Q: What surface does this nanobody cover on its target, a DUF1127 domain-containing protein from Tropicimonas?

A: A mostly helical face and an adjoining loop, where hydrophobic side chains lie among charged ones. All structures and binding effects here come from computer modelling, not measurement.

Q: The target sequence is: MAMNDVALGTLPGVSPLRTLRANFADWRRRRAIFWQTYRELDSMSDRELADLRMCRADFYYLAKCKAEAAV

The starting nanobody is: QVQLVESGGGVVQAGGSLRLSCAASGSGSRIFAMAWYRQAPGNVRRLVAAISSSGRSINYEDSVRGRFTISRDNAENTVSLQMNSLKPEDTAIYYCNVFSEDLRRGRLQFSWGQGTQVTVSS

Here is the predicted structure of the unmutated complex.
């Protein structure tokens, strides 16, 4: 089984439709994690963010990073 | 909790290069991103460069794009910042930052290094 097939989301003996459904399911899961993470970050008060030395401008990127790590 | 060890700062002439390194350690956390921020005197701490744990998302401040390169080694949880073509305006304290989740509580965490001074003389 070739590593390129796994990296491309295509495996030997797997139909294109099953690959598309798997990709869509992964997209939906990552999207849900993104918004859950973003809402959690956005719920922090300005005081909490100042204490953590974080700013709201970074939230989109941070939520994207957590969503990318989802397994 | 995540503990951070920074290294690589110093004094360099304009046009020179420096490489910063930050090693993250600690159990019970899952890391999602590692980043470098900087703070010049009288200014707020601002993002310089960040890289996701997957390596797929890399973000640079516009003023450093093309001059700085962020990279990471997942096996050692180390992030590096290669700074080329340094300018006096790059002078600042550089801080390593890690975005993670405490696996016990599932809470988001932000960890900061102590900071390393970078001084670019003209």
């Amino acid at each position: 089984m070739a590593m390129n097939d796994v990296a491309l989301g295509t495996l030997p003996g797997v139909s294109p439709l099953r690959t598309l459904r798997a990709n869509f399911a992964d997209w939906r899961r990552r999207r849900a994690i993104f918004w859950q993470t973003y809402r959690e970050l956005d719920s922090m008060s300005d005081r909490e963010l100042a204490d953590l030395r974080m700013c709201r401008a970074d939230f989109y990127y941070l939520a994207k990073c957590k969503a990318e790590a989802a397994v | 909790q995540v503990q951070l060890v920074e290294s690589g700062g110093g004094v360099v002439q304009a046009g020179g290069s420096l490489r910063l390194s930050c090693a993250a350690s600690g159990s019970g956390s899952r890391i999602f991103a590692m980043a470098w921020y900087r703070q010049a005197p009288g200014n707020v701490r601002r993002l310089v460069a960040a890289i996701s744990s997957s390596g797929r998302s890399i973000n640079y401040e516009d003023s450093v794009r093309g001059r700085f390169t962020i990279s990471r080694d997942n096996a050692e949880n180390t992030v590096s910042l290669q700074m080329n073509s340094l300018k006096p305006e790059d002078t600042a304290i550089y801080y390593c930052n890690v975005f993670s989740e405490d696996l016990r509580r599932g809470r988001l965490q932000f960890s900061w290094g102590q900071g390393t001074q970078v001084t670019v003389s003209s």

Numbering runs sequentially along each chain, without an antibody scheme, and substitutions are always in the binder. What about S57V+F99L? In CDR2, S57 hydrogen-bonds to target Y61 and E68; in CDR3, F99 packs on target L62.

A: Computed binding falls sharply against the starting design, our incumbent. No reliable pose emerges, so the lost hydroxyl and the lost ring are both suspects.

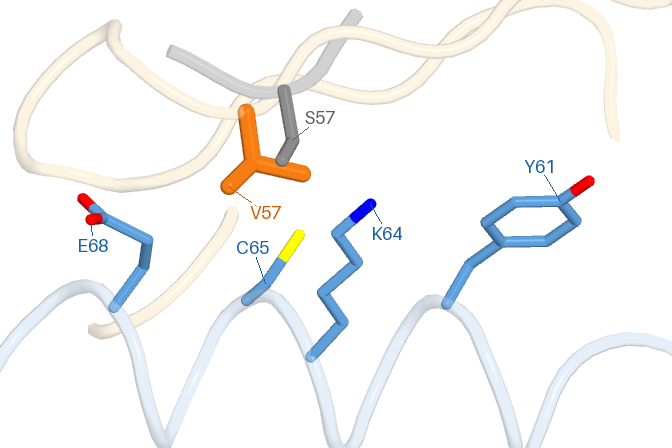
S57V beside target Y61, K64, C65 and E68, with the old side chain gray, the new one orange and target residues blue. In every panel, a dashed line is a polar contact in that particular model; the text follows the consensus of the predictions, so the two can differ.

Q: And S57T+D102S? D102, in CDR3, has no stable contact.

A: Predicted binding is about unchanged, so the incumbent stays. T57 packs on target Y61 and K64 and still hydrogen-bonds to E68, presumably through its hydroxyl. S102 makes no lasting contact either.

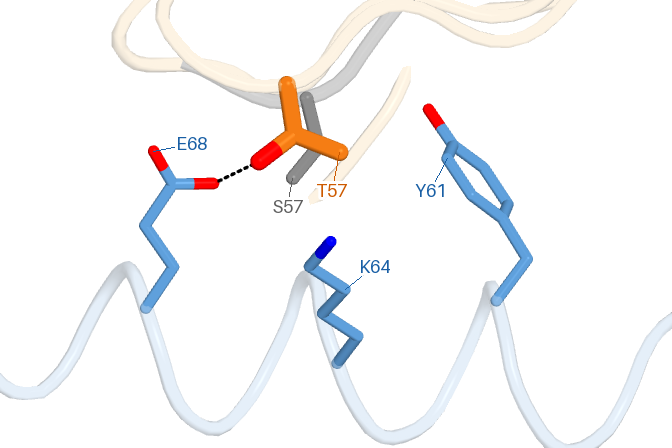
S57T with target Y61, K64 and E68.

Q: What does S57T do alone to that contact with target Y61 and E68?

A: It is predicted to be harmless but no improvement, suggesting D102S matters little too. T57 keeps the E68 bond and packs on target K64 and C65, perhaps offsetting several lost backbone hydrogen bonds to Y61.

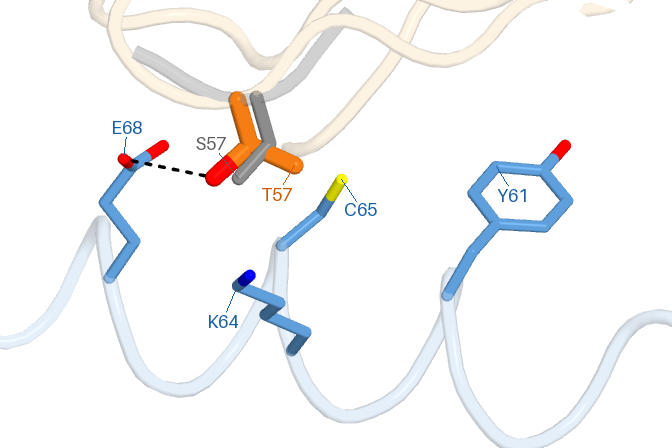
S57T amid target Y61, K64, C65 and E68.

Q: How about S52L+S57R? Both CDR2 serines hydrogen-bond to target Y61 and E68, and S52 also rests on C65.

A: This variant is a far poorer predicted binder, and its placement is uncertain. Arginine can pair with glutamate, but these bulky replacements may not fit where two small hydroxyl-bearing residues do.

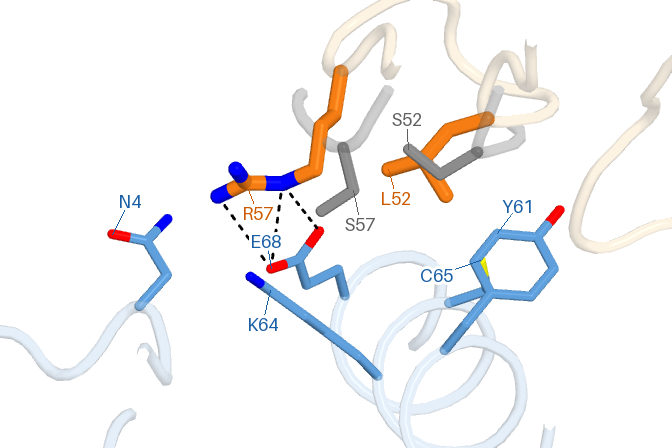
S52L+S57R with target N4, Y61, K64, C65 and E68.

Q: F99W enlarges the ring lying against target L62. What follows?

A: It is predicted to weaken binding. W99 touches both Y61 and L62 of the target, but binder F32 loses target A69 and binder F110 loses target L41. The larger ring probably displaces its neighbours.

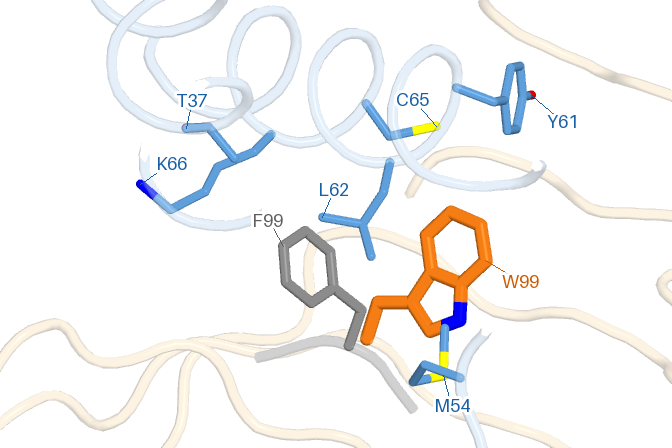
F99W among target T37, M54, Y61, L62, C65 and K66.

Q: What about N97D+G106E in CDR3? N97 grazes target M54, and G106 has no regular partner.

A: Computed binding goes down. D97 holds no contact, E106 brushes target E40, and binder F32 and F110 each lose some packing. Adding acids without positive partners, one near another acid, may be the cost.

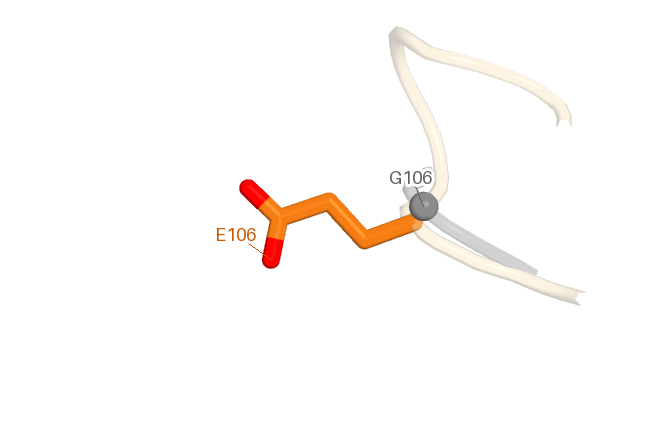
G106E, with no target residue close enough to draw.

Q: In CDR1, F32 lies across target C65, K66 and A69. How does F32Y fare?

A: It is predicted to strengthen binding and becomes the incumbent. Y32 packs on target K66 and A69, with no new hydrogen bond, so the contacts don't explain the gain.

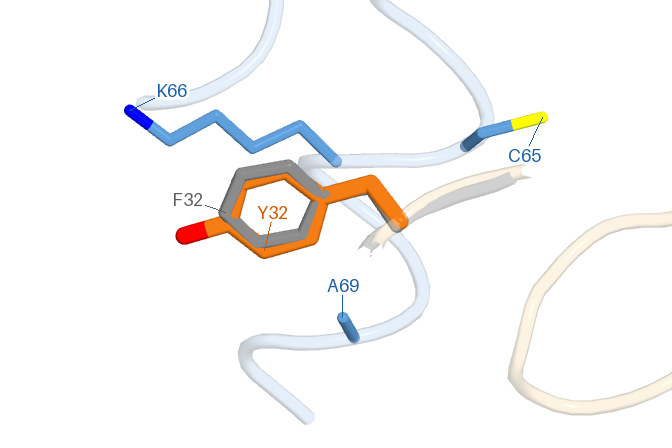
F32Y against target C65, K66 and A69.

Q: On that background, what about S57V+F99E? S57 bonds to target Y61 and E68, and F99 touches L62.

A: By the score it is far inferior. V57 packs on target K64, C65 and E68 without hydrogen bonding, while E99 puts a charge against hydrophobic L62. Either could outweigh a new salt bridge from binder R56 to target E68.

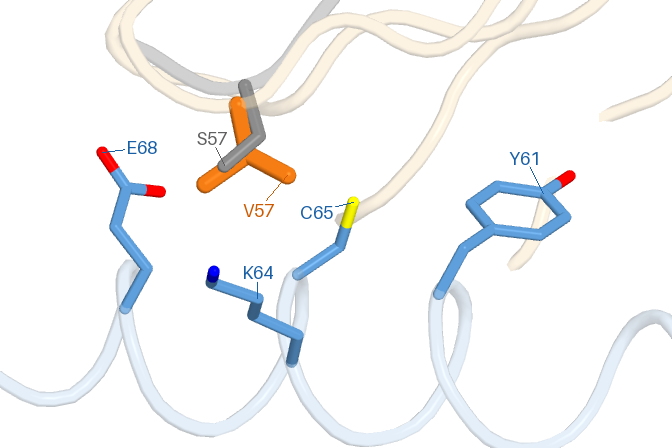
S57V near target Y61, K64, C65 and E68.

Q: And Y32L+R56N? Y32 covers target K66 and A69, while R56 in CDR2 only skims E68.

A: The pair is predicted to be harmful. L32 retains only target K66, and N56 still just skims E68. Leucine may cover this helix less well than a ring, though the lost arginine could contribute.

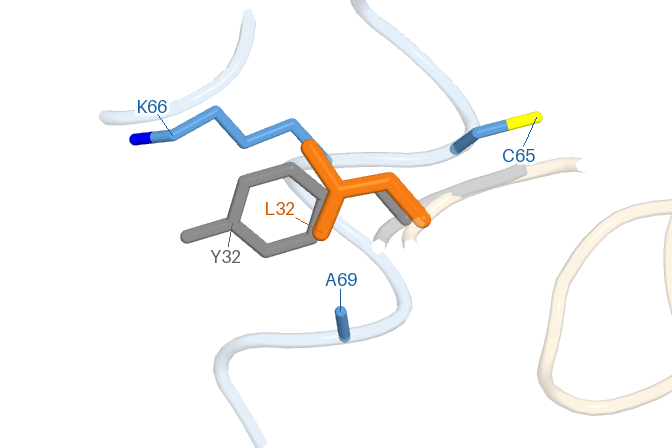
Y32L with target C65, K66 and A69.

Q: What happens with A50R+F110W? A50 in CDR2 packs on target Y61 and bonds to it through the backbone; F110 in CDR3 contacts L41, M54 and L62.

A: Computed binding goes up, making this the incumbent. R50 packs on target Y61. W110 packs on target L52, M54, D58 and L62 and hydrogen-bonds to the backbone of L52 and R53. Tryptophan's ring NH offers a donor that phenylalanine lacks, which plausibly helps, but the two substitutions' contributions aren't separated.

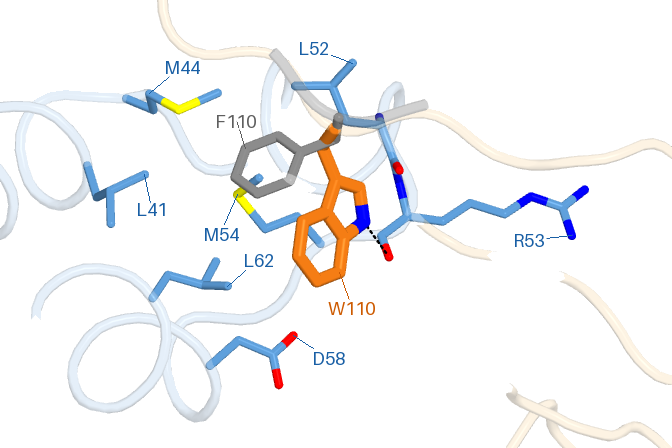
F110W surrounded by target L41, M44, L52, R53, M54, D58 and L62.

Q: How does S52V+S53A compare? S52 bonds to target Y61 and E68, and its neighbour S53 lightly touches A69.

A: It is a poorer predicted binder. V52 packs on target Y61 and C65 but makes no hydrogen bonds, A53 has no stable contact, and binder S57 loses both Y61 and E68. The serines seem to work as a network.

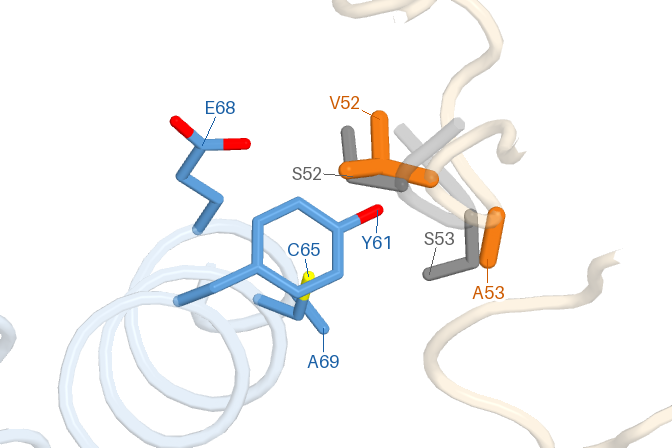
S52V+S53A with target Y61, C65, E68 and A69.

Q: And R50L+S52R? R50 rests on target Y61, while S52 contacts Y61, C65 and E68.

A: This is predicted to weaken binding greatly, and no dependable pose forms. Crowding at 52 or losing the arginine at 50 could be responsible.

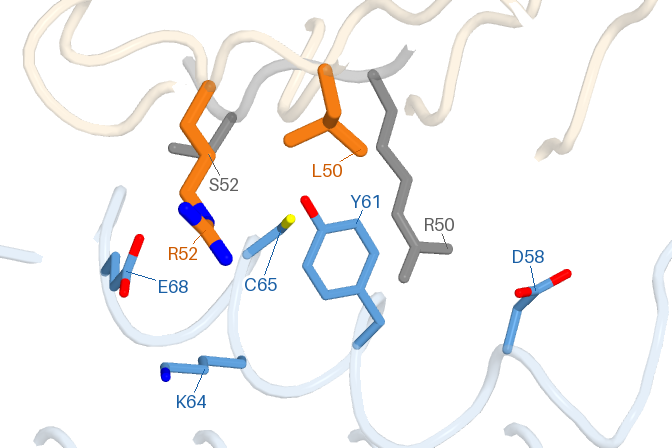
R50L+S52R beside target D58, Y61, K64, C65 and E68.

Q: What about R50S alone, shortening the side chain on target Y61?

A: Computed binding drops steeply. S50 packs on and hydrogen-bonds to Y61, yet binder W110 loses its bonds to the backbone of target L52 and R53. Arginine's length, or its charge near target D58, may support the pose that W110 needs.

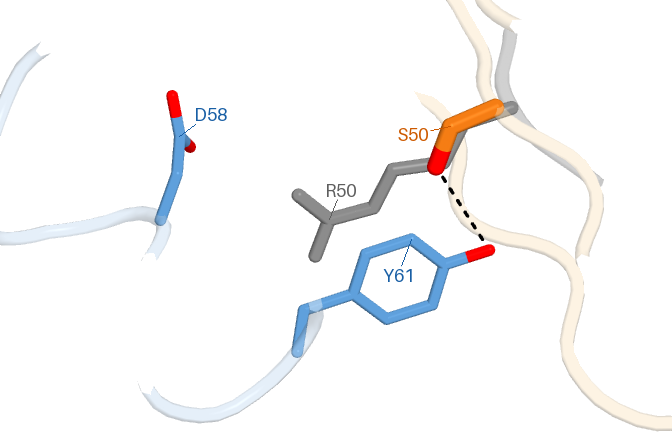
R50S with target D58 and Y61.

Q: How about A33P+F99V? A33 in CDR1 touches target C65, and F99 meets L62.

A: The variant is much inferior by the score, with no trustworthy placement. Proline may distort the backbone, and valine may leave a gap where the ring sits.

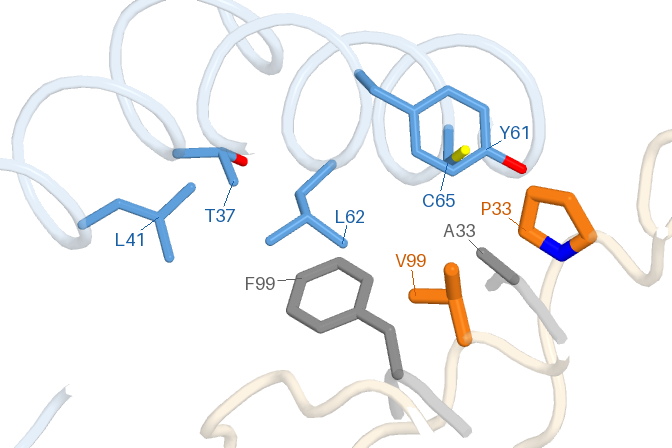
A33P+F99V among target T37, L41, Y61, L62 and C65.

Q: And R30S+A33M, both in CDR1? Binder R30 hydrogen-bonds to the backbone of target A69, and A33 touches C65.

A: Together they are predicted to be helpful, giving a new incumbent. S30 keeps no contact, while M33 reaches target Y61, L62 and C65. Flexible methionine plausibly fills hydrophobic space that alanine leaves empty, although neither substitution appears alone.

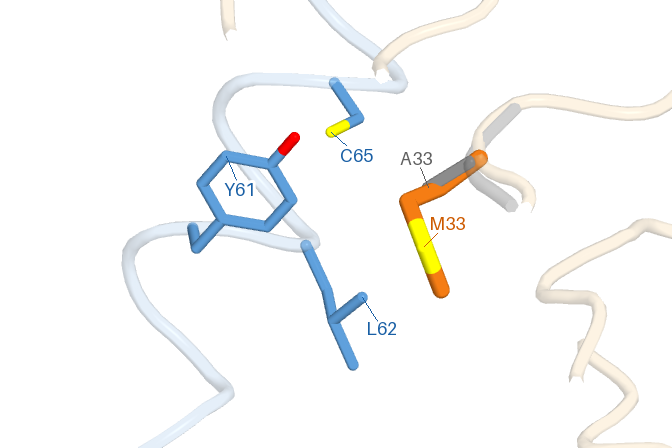
A33M against target Y61, L62 and C65.

Q: Y32 now spans target C65, K66 and A69. What does Y32T do?

A: It makes a far poorer predicted binder. T32 reaches only target K66. Since threonine also has a hydroxyl, the broad ring is probably what matters, consistent with the leucine variant.

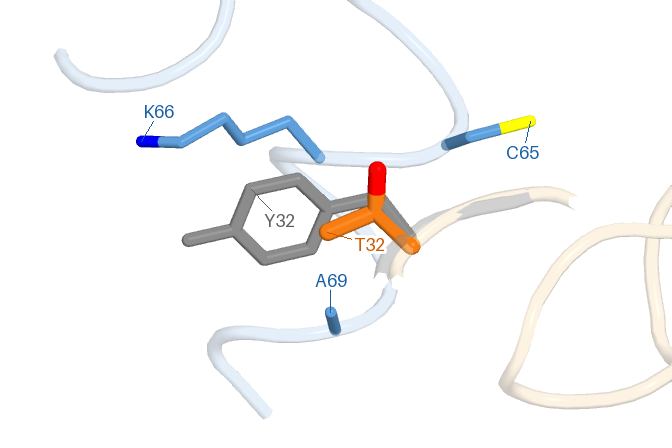
Y32T beside target C65, K66 and A69.

Q: What about F99Y+E101M in CDR3? F99 now packs on target L41 and L62, and E101 forms a salt bridge with K66.

A: Computed binding goes down a long way, and the pose is unresolved. A hydroxyl among leucines, the missing salt bridge, or both could account for it.

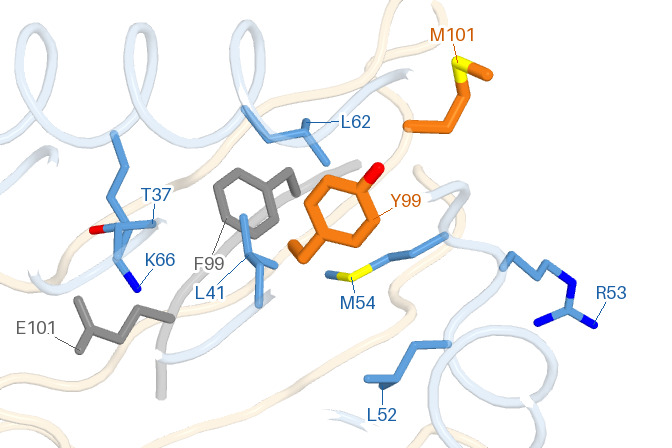
F99Y+E101M with target T37, L41, L52, R53, M54, L62 and K66.

Q: And S57N, at the serine bonded to target Y61 and E68?

A: Predicted binding holds roughly level, and the incumbent stays. N57 keeps both bonds and adds one to target K64, while binder R56 loses its bond to the E68 backbone. Like threonine, asparagine seems to preserve the polar role.

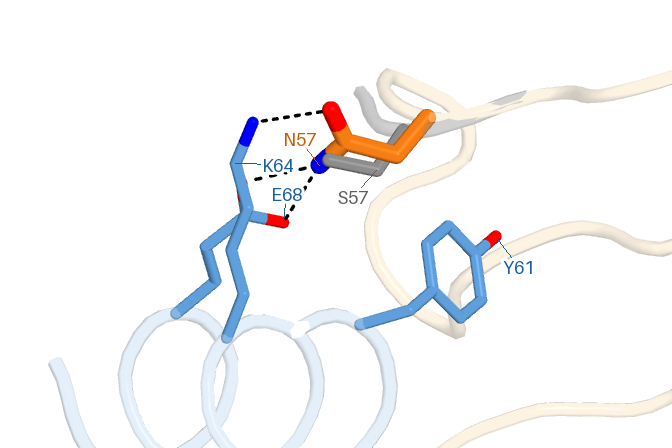
S57N near target Y61, K64 and E68.

Q: Which design is best overall?

A: The one carrying R30S+F32Y+A33M+A50R+F110W. It is a far better predicted binder than the start, with a confidently modelled interface in which R50 also forms a salt bridge with target D58.

Its sequence is: QVQLVESGGGVVQAGGSLRLSCAASGSGSSIYMMAWYRQAPGNVRRLVARISSSGRSINYEDSVRGRFTISRDNAENTVSLQMNSLKPEDTAIYYCNVFSEDLRRGRLQWSWGQGTQVTVSS

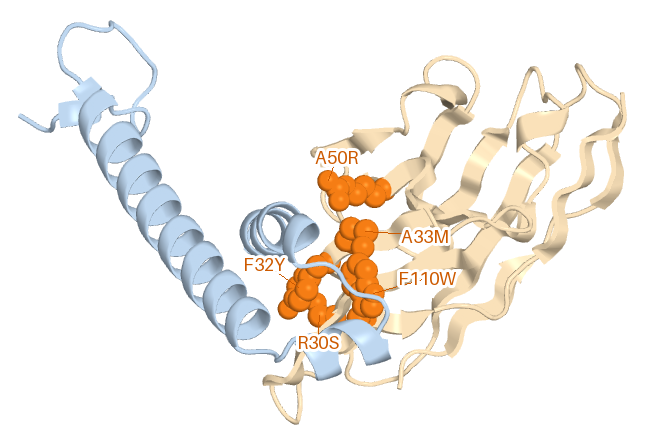
The final complex, with the target pale blue, the binder pale orange and side chains that differ from the start as orange spheres.

Q: So what does this target want from a binder?

A: The predictions favor broad packing backed by well-placed polar groups. Binder position 32 suits an aromatic ring, preferably tyrosine, over target C65, K66 and A69. Position 99 suits phenylalanine against target L41 and L62, and 50 suits arginine by Y61 and D58. Methionine at 33, on target Y61, L62 and C65, and tryptophan at 110, on the L52 to M54 stretch, are favored too, though each arrives with a second substitution.

Target E68 appears to want compact hydrogen-bonding partners: serine at binder 52, and serine, threonine or asparagine at 57. Binder E101 is worth keeping opposite target K66.

The predictions argue against shrinking 32 or 50 and enlarging 99. Less certainly, because the evidence comes from paired substitutions, they disfavor hydrophobic or long side chains at 52 and 57, proline at 33, and unpartnered acids in CDR3.